# Side-chain swaps in an antibody Fv against a DUF3791 protein

The target is a bacterial DUF3791 domain-containing protein.

Target sequence: MNANPILLQKKYARVIEAFAQKAGLTLDNALDYFYHSEVYRLVREGVSDMHCMSDAYLADELMEEYQNG

Starting Fv, numbered sequentially along each chain: VH: QVKLVESGGGVVQPGRSLRLSCEASGFTYRPYFTHWVRQAPGKGLEWVAVIDHKGTEKYYADSVKGRFTISRDNSKNTVFMQMDSLRAEDTAVYYCHRFVSTGEGVFDYWGQGTLVTVSS VL: DIQMTQSPSTLSASVGDRVTITCRASQSIDNYLAWYQQKAGKAPKLLIYKADELLSGVPSRFSGSGSETDFTLTISSLQPDDVATYYCQQTYPIPRTFGQGTKVEIK

Co-folded model of the target and the binder:
């Protein structure tokens, strides 16, 4: 296990909420999109610096992925 | 082929400035972060700075804060590091570095480095 | 800032020996730890990320272990091609920090 699961789940919830608001999605749809996204994969993997970025940064990146995808 | 190439190193006196460049070619994956890592002669590696692919997030080591500025020009696929108020302890080989995860795998890219010598 | 302390500074061993290098973080970094190899006159090369994930193309004799504050790089059977300096680096949070390095030599 790579990181504190409770802290990561709280971070993910904040990112999902911010994304849902930006995209005009229900929380259920935003949650489903996030967990299939490249943003989630990169944060989970801890390979690039995405795992170090703020909730707002990640929500903006997720919005960009959503709009281009 | 993916390649990172540093340039702009040289010999300068203390208190002077240099601008380093890191030019990327063959790199099609996004997002990416570009790091500067330096190595003084006969010494270990020291992380210096990072910039994200958009140029909106920039972070520096305490040893260079206020003197070095990282930036990018996306039209030229180039990351810059402006180094002002150079000191003898800034003498090092400067590498640019990217570590990325794609659908095809995890990849580590380094340039060959550019030497900066600060001496009177 | 997180300080990374490597041990030993220099290690001399015979071909075929099992080699261990340790890295200690001044505070918990979970498993956000990378190992780099650097041969003389060359740029560093990433071997292991997230404490125990081997990069593609890295020989299977290399392995990593540890979490929180104590980490180990192991070379199960030292080869002449492994003569290099090895660095650990914490990869969360920013700013990054490297260990001071471990020089590995053949006796």

None of these antibodies has been made or tested; all structures and binding effects are predictions.

## Heavy Arg30Pro/Phe33Tyr

Q: What do these swaps do to the starting template?

A: They are predicted to weaken binding greatly. In the template, heavy Arg30 grazes target Glu64, while heavy Phe33 rests against target Asp49, Met50, Met53 and Tyr57. The mutant cannot be placed reliably, so the cause stays open.

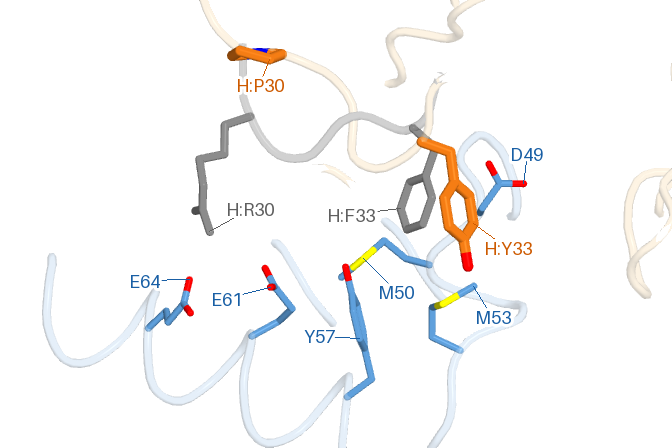
Heavy Arg30Pro/Phe33Tyr laid onto the earlier pose, with old side chains gray, new ones orange and target residues, including Met50, Tyr57 and Glu64, blue. Here and below, any dashes link polar atoms that lie close in one sampled model; the discussion ignores those that don't recur across predictions.

## Heavy Pro31Ile/Val106Ser

Q: How do isoleucine and serine fare here?

A: This mutant is predicted to strengthen binding and becomes the template. Heavy Ile31 covers target Leu42 and Met50, as proline did, while heavy Ser106 loosens the contact with target Val47. Heavy Arg30 gains salt bridges to target Glu38 and Glu65, and heavy His53 hydrogen-bonds to target Glu61. Removing the rigid proline may let the loop settle toward these acids, though neither swap is tested alone.

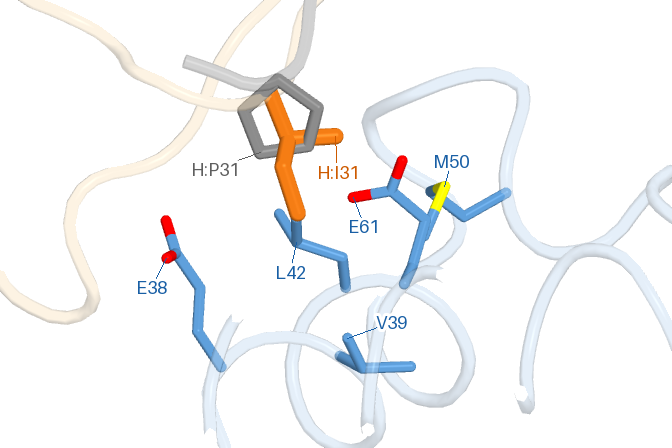
Heavy Pro31Ile beside target Leu42 and Met50.

## Heavy Asp52Phe/Gly103Arg

Q: What happens when both side chains grow?

A: Binding is predicted to weaken sharply, and no dependable pose emerges. Phenylalanine cannot reproduce heavy Asp52's hydrogen bond to target Tyr57, a plausible cost. Heavy Gly103 only skims target Arg41 and Glu45 in the template.

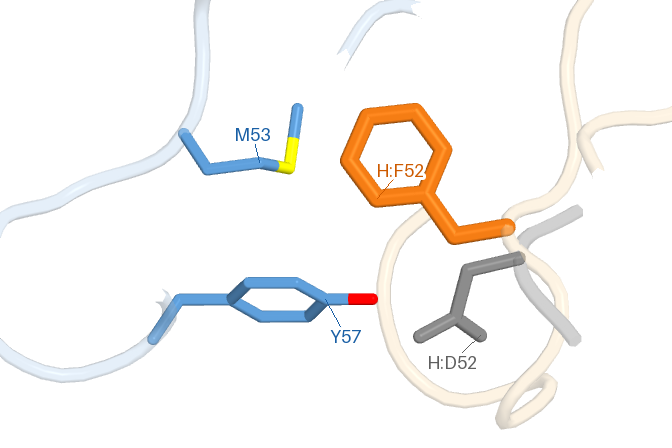
Heavy Asp52Phe beside target Met53 and Tyr57.

## Heavy Gly103Lys/light Tyr32Gly

Q: What if one loop gains a lysine and another a glycine?

A: Much weaker binding is predicted. Light Tyr32 leans on target His51, whereas glycine makes no lasting contact. Heavy Lys103 merely brushes target Arg41, probably too little to compensate for the missing ring.

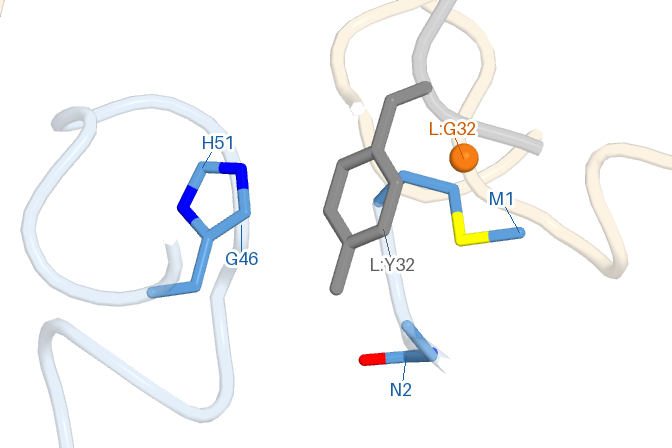
Light Tyr32Gly near target Gly46 and His51.

## Light Tyr32His/Lys50His

Q: How does histidine do at both positions?

A: The pair is predicted to weaken binding severely. Light residue 32 leaves target His51 for Gly46, and light residue 50 moves its hydrogen bond from the backbone of target Arg44 to that of Glu45. Losing the ring contact with His51 may again matter.

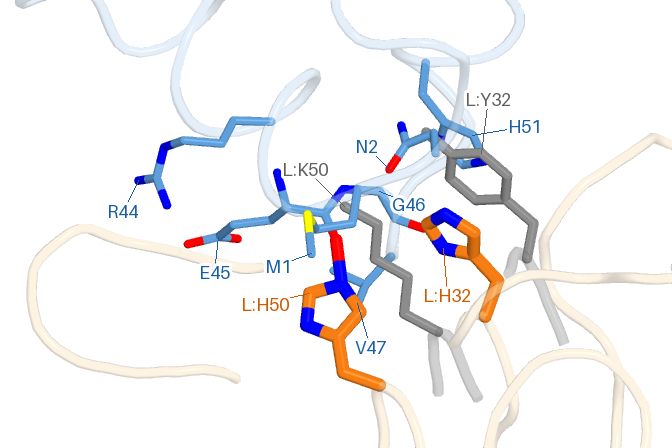
Light Tyr32His/Lys50His with target Arg44, Glu45, Gly46 and His51.

## Heavy Ile31Val/light Asn31Trp

Q: What comes of changing position 31 in each chain?

A: Predicted binding weakens. Heavy Val31 keeps target Leu42 and Met50 and adds Glu38, while light residue 31 shifts from target Met1 to Asn2. The cost may lie elsewhere: heavy Ser101 leaves target Val47, and light Lys50 loses its hydrogen bond to target Arg44.

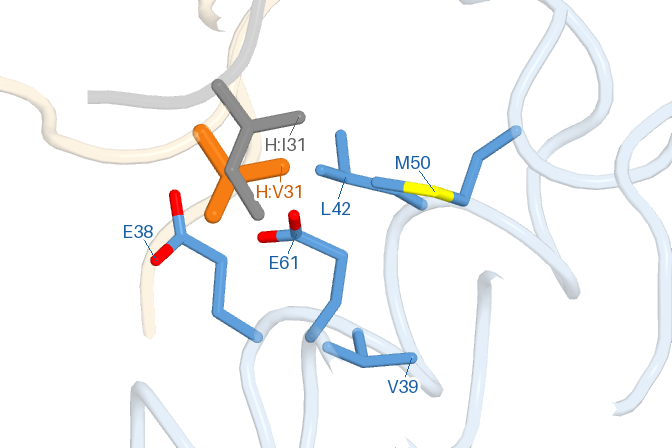
Heavy Ile31Val near target Glu38, Leu42 and Met50.

## Heavy Ile31Pro/Tyr32Arg

Q: What if proline returns with an arginine next door?

A: This is predicted to weaken binding greatly. Unlike the uninvolved tyrosine, heavy Arg32 pairs with target Glu38, Glu61 and Glu65 and covers Leu42 and Met50. However, heavy Pro31 disengages and heavy Arg30 loses its salt bridges, so the newcomer seems mostly to take over its neighbours' partners.

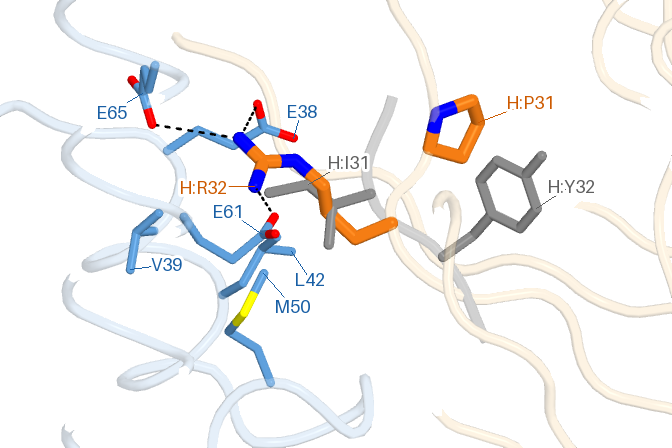
Heavy Ile31Pro/Tyr32Arg with target Glu38, Leu42, Met50, Glu61 and Glu65.

## Heavy Gly103Tyr/light Tyr49Arg

Q: How does the template take a new ring and a new charge?

A: Its binding is predicted to weaken drastically, with no trustworthy pose. Light Tyr49 lies against target Val47, a nonpolar side chain that may suit arginine poorly, but heavy Tyr103 could also contribute.

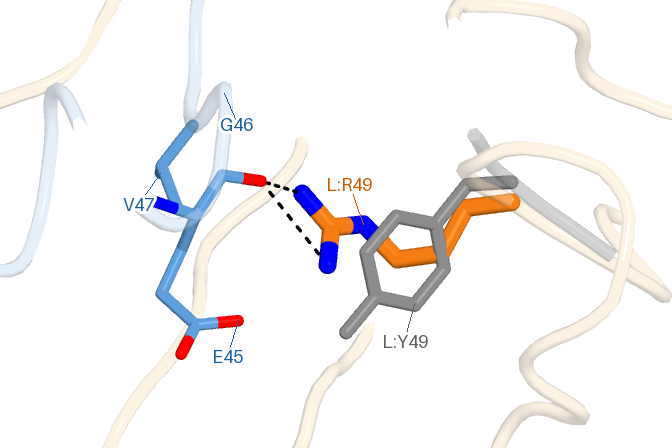
Light Tyr49Arg near target Glu45, Gly46 and Val47.

## Heavy Ile31Leu/Gly103Gln

Q: What do leucine and glutamine bring?

A: Together they are predicted to weaken binding substantially. Heavy Leu31 keeps target Leu42 but trades Met50 for Val39 and Glu61, while heavy Gln103 only grazes target Glu38 and Arg41. Heavy Arg30 loses target Glu38, and heavy Ser101 loses target Val47. These shifts do not clearly explain so large an effect.

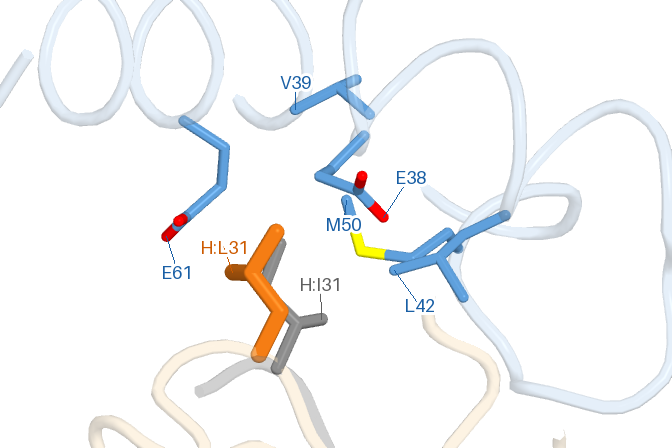
Heavy Ile31Leu among target Val39, Leu42, Met50 and Glu61.

## Heavy Phe33Tyr/light Asp30Glu

Q: What is the effect of two conservative swaps?

A: Modelled binding becomes far weaker. Heavy Tyr33 keeps most of phenylalanine's contacts but hydrogen-bonds to target Tyr57 instead of nestling against it. Light Glu30 largely gives up aspartate's contact with target Ala3. Both mutants carrying heavy Tyr33 suffer, suggesting that the hydroxyl fits poorly.

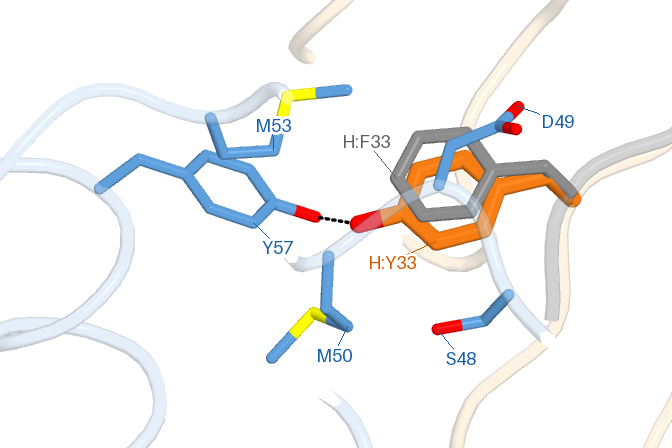
Heavy Phe33Tyr beside target Met50, Met53 and Tyr57.

## Light Asn31Tyr/Tyr49Ala

Q: What if the light chain gains one tyrosine and sheds another?

A: The exchange is predicted to weaken binding. Light residue 31 leaves target Met1 and scarcely reaches Leu8. Light Ala49 seems too short to cover target Val47 as tyrosine does, and heavy Ser101 loses a hydrogen bond to target Arg41.

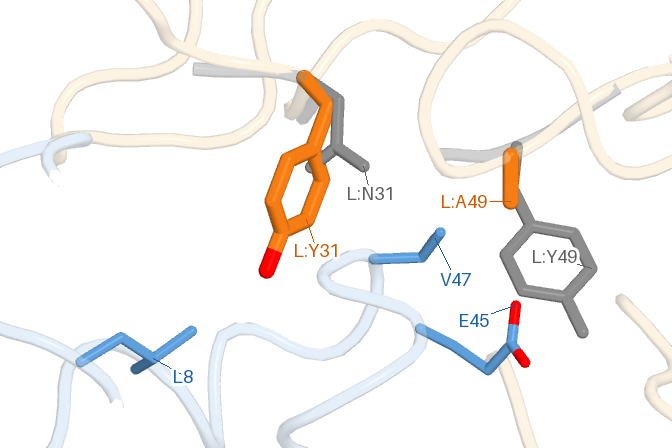
Light Asn31Tyr/Tyr49Ala near target Leu8, Glu45 and Val47, with the old binder laid onto the new pose.

## Heavy Ser101Leu/light Tyr92Met

Q: How do nonpolar replacements for serine and tyrosine fare?

A: They are predicted to weaken binding sharply. Heavy Ser101 hydrogen-bonds to target Arg41 and Glu45. Leucine touches target Glu45 and Val47 but bonds to Arg41 only through its backbone. Light residue 92 skims target His51 and Cys52 either way, making serine's hydroxyl the likelier loss.

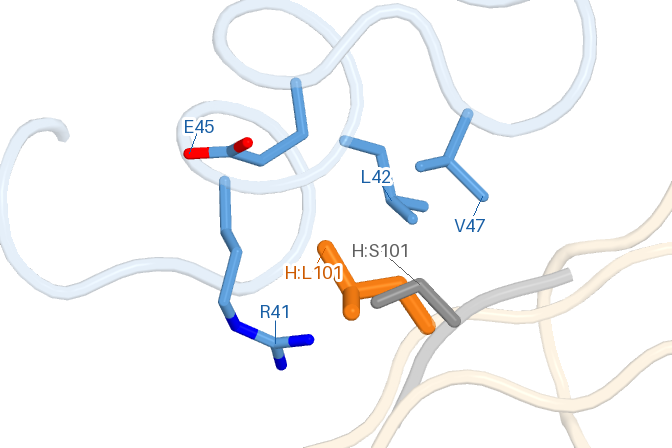
Heavy Ser101Leu with target Arg41, Glu45 and Val47.

## Heavy Phe99Leu/light Arg96Lys

Q: What about smaller side chains of similar character?

A: These swaps are predicted to strengthen binding, and both pass into the template. Heavy Leu99 retains the contact with target Val47, and light Lys96 the salt bridge to target Asp49. The backbone of heavy Thr102 now hydrogen-bonds to target Arg41, and light Tyr92 settles against target His51 and Cys52. Less bulk may allow a closer fit, though the credit cannot be divided.

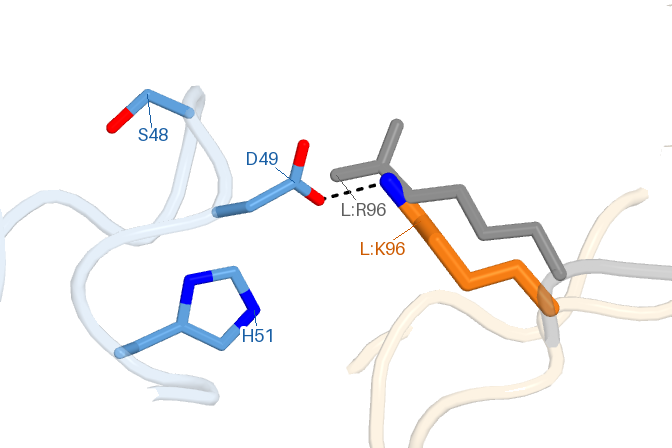
Light Arg96Lys near target Ser48, Asp49 and His51.

## Heavy Glu57Gln/Gly103Arg

Q: What does a more positive heavy chain do?

A: Predicted binding is essentially unchanged, so the template stays. Heavy Gln57 meets target Met53 and Tyr57 as glutamate does. Heavy Arg103 pairs with target Glu38, but it sits near the like-charged target Arg41, and heavy Arg30 loses that same glutamate. These effects may cancel.

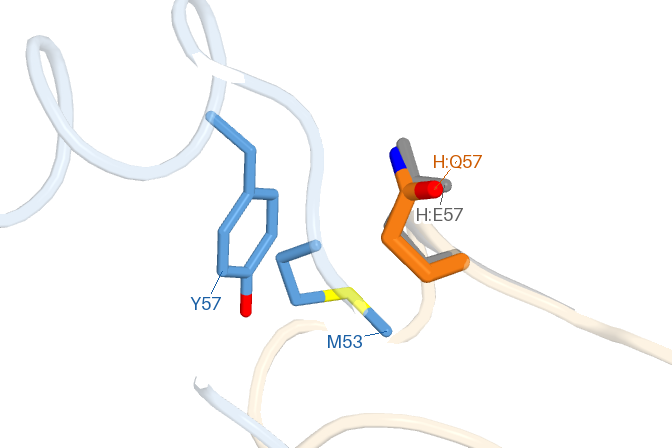
Heavy Glu57Gln beside target Met53 and Tyr57.

## Heavy Phe33Met/Gly103Ala

Q: How do methionine and alanine compare with the template's residues?

A: They are predicted to weaken binding greatly. Heavy Met33 keeps target Asp49 and Met53 but loses Met50, while heavy Ala103, like glycine, hardly reaches target Arg41. A flexible chain probably covers this patch less well than a flat ring.

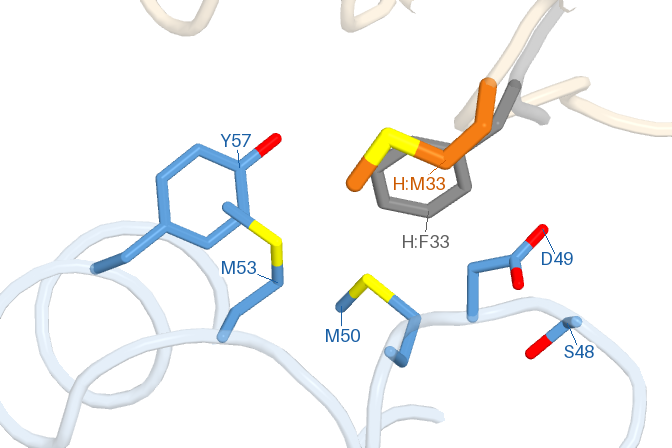
Heavy Phe33Met with target Asp49, Met50 and Met53.

## Heavy Ile31Leu/Ser106Val

Q: What if leucine accompanies the original valine?

A: Binding is predicted to hold about steady, and the template is kept. Heavy Leu31 retains target Leu42 and trades Met50 for Glu38, while heavy residue 106 meets target Val47 either way. Heavy Arg30 loses target Glu38, among other losses, perhaps offset by light Lys50's new hydrogen bond to the backbone of target Glu45.

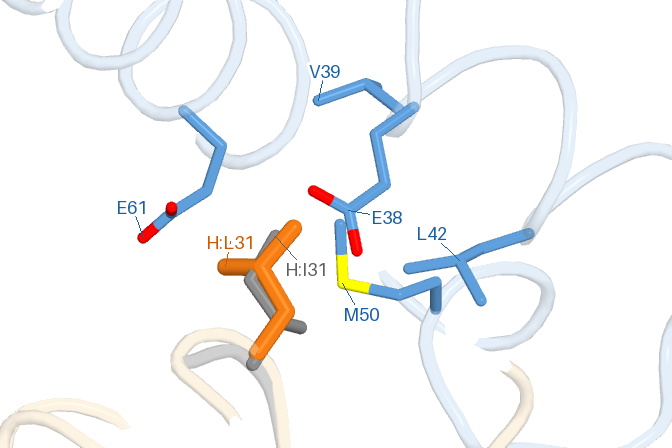
Heavy Ile31Leu near target Glu38, Leu42 and Met50.

## Heavy Pro31Ile/Phe99Leu/Val106Ser with light Arg96Lys

The best design overall carries these four swaps. Together they are predicted to strengthen binding over the start, with a confidently modelled interface.

Final sequence: VH: QVKLVESGGGVVQPGRSLRLSCEASGFTYRIYFTHWVRQAPGKGLEWVAVIDHKGTEKYYADSVKGRFTISRDNSKNTVFMQMDSLRAEDTAVYYCHRLVSTGEGSFDYWGQGTLVTVSS VL: DIQMTQSPSTLSASVGDRVTITCRASQSIDNYLAWYQQKAGKAPKLLIYKADELLSGVPSRFSGSGSETDFTLTISSLQPDDVATYYCQQTYPIPKTFGQGTKVEIK

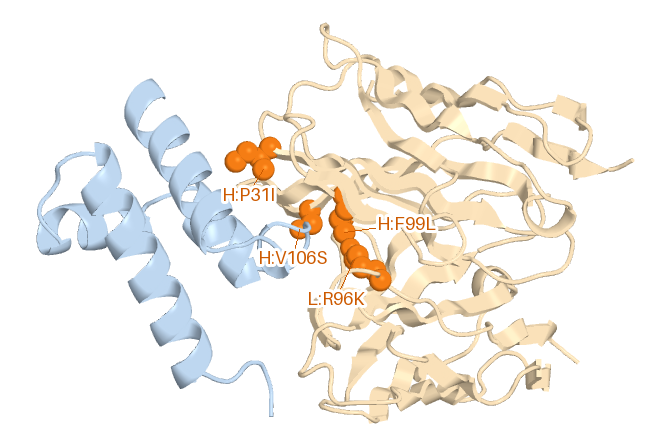
The final complex, with the target pale blue, the binder pale orange and side chains that differ from the start as orange spheres.

Q: What does this target want from a binder?

A: The predictions favor nonpolar cover for target Leu42, Val47, Met50 and Met53. Heavy Ile31, Phe33 and Leu99 and light Tyr49 supply it, while light Tyr32 and Tyr92 set their rings against target His51. Leucine at heavy 31 is tolerated in one pairing but not another.

They also favor matched polar partners: light Lys96 and heavy His35 for target Asp49, heavy Asp52 for target Tyr57, and the small hydroxyl side chain of heavy Ser101 for target Arg41 and Glu45. Positive heavy Arg30 and Lys54, helped by heavy His53, meet the target's helical Glu38, Glu61 and Glu64.

Because swaps come in pairs, lessons about single positions are inferences. Still, the predictions argue against replacing heavy Phe33, removing the tyrosines at light 32 and 49, or putting bulky nonpolar groups at heavy 52 and 101. No mutant that replaces heavy Gly103 improves on its template, and new salt bridges bring no predicted gain when they displace existing ones.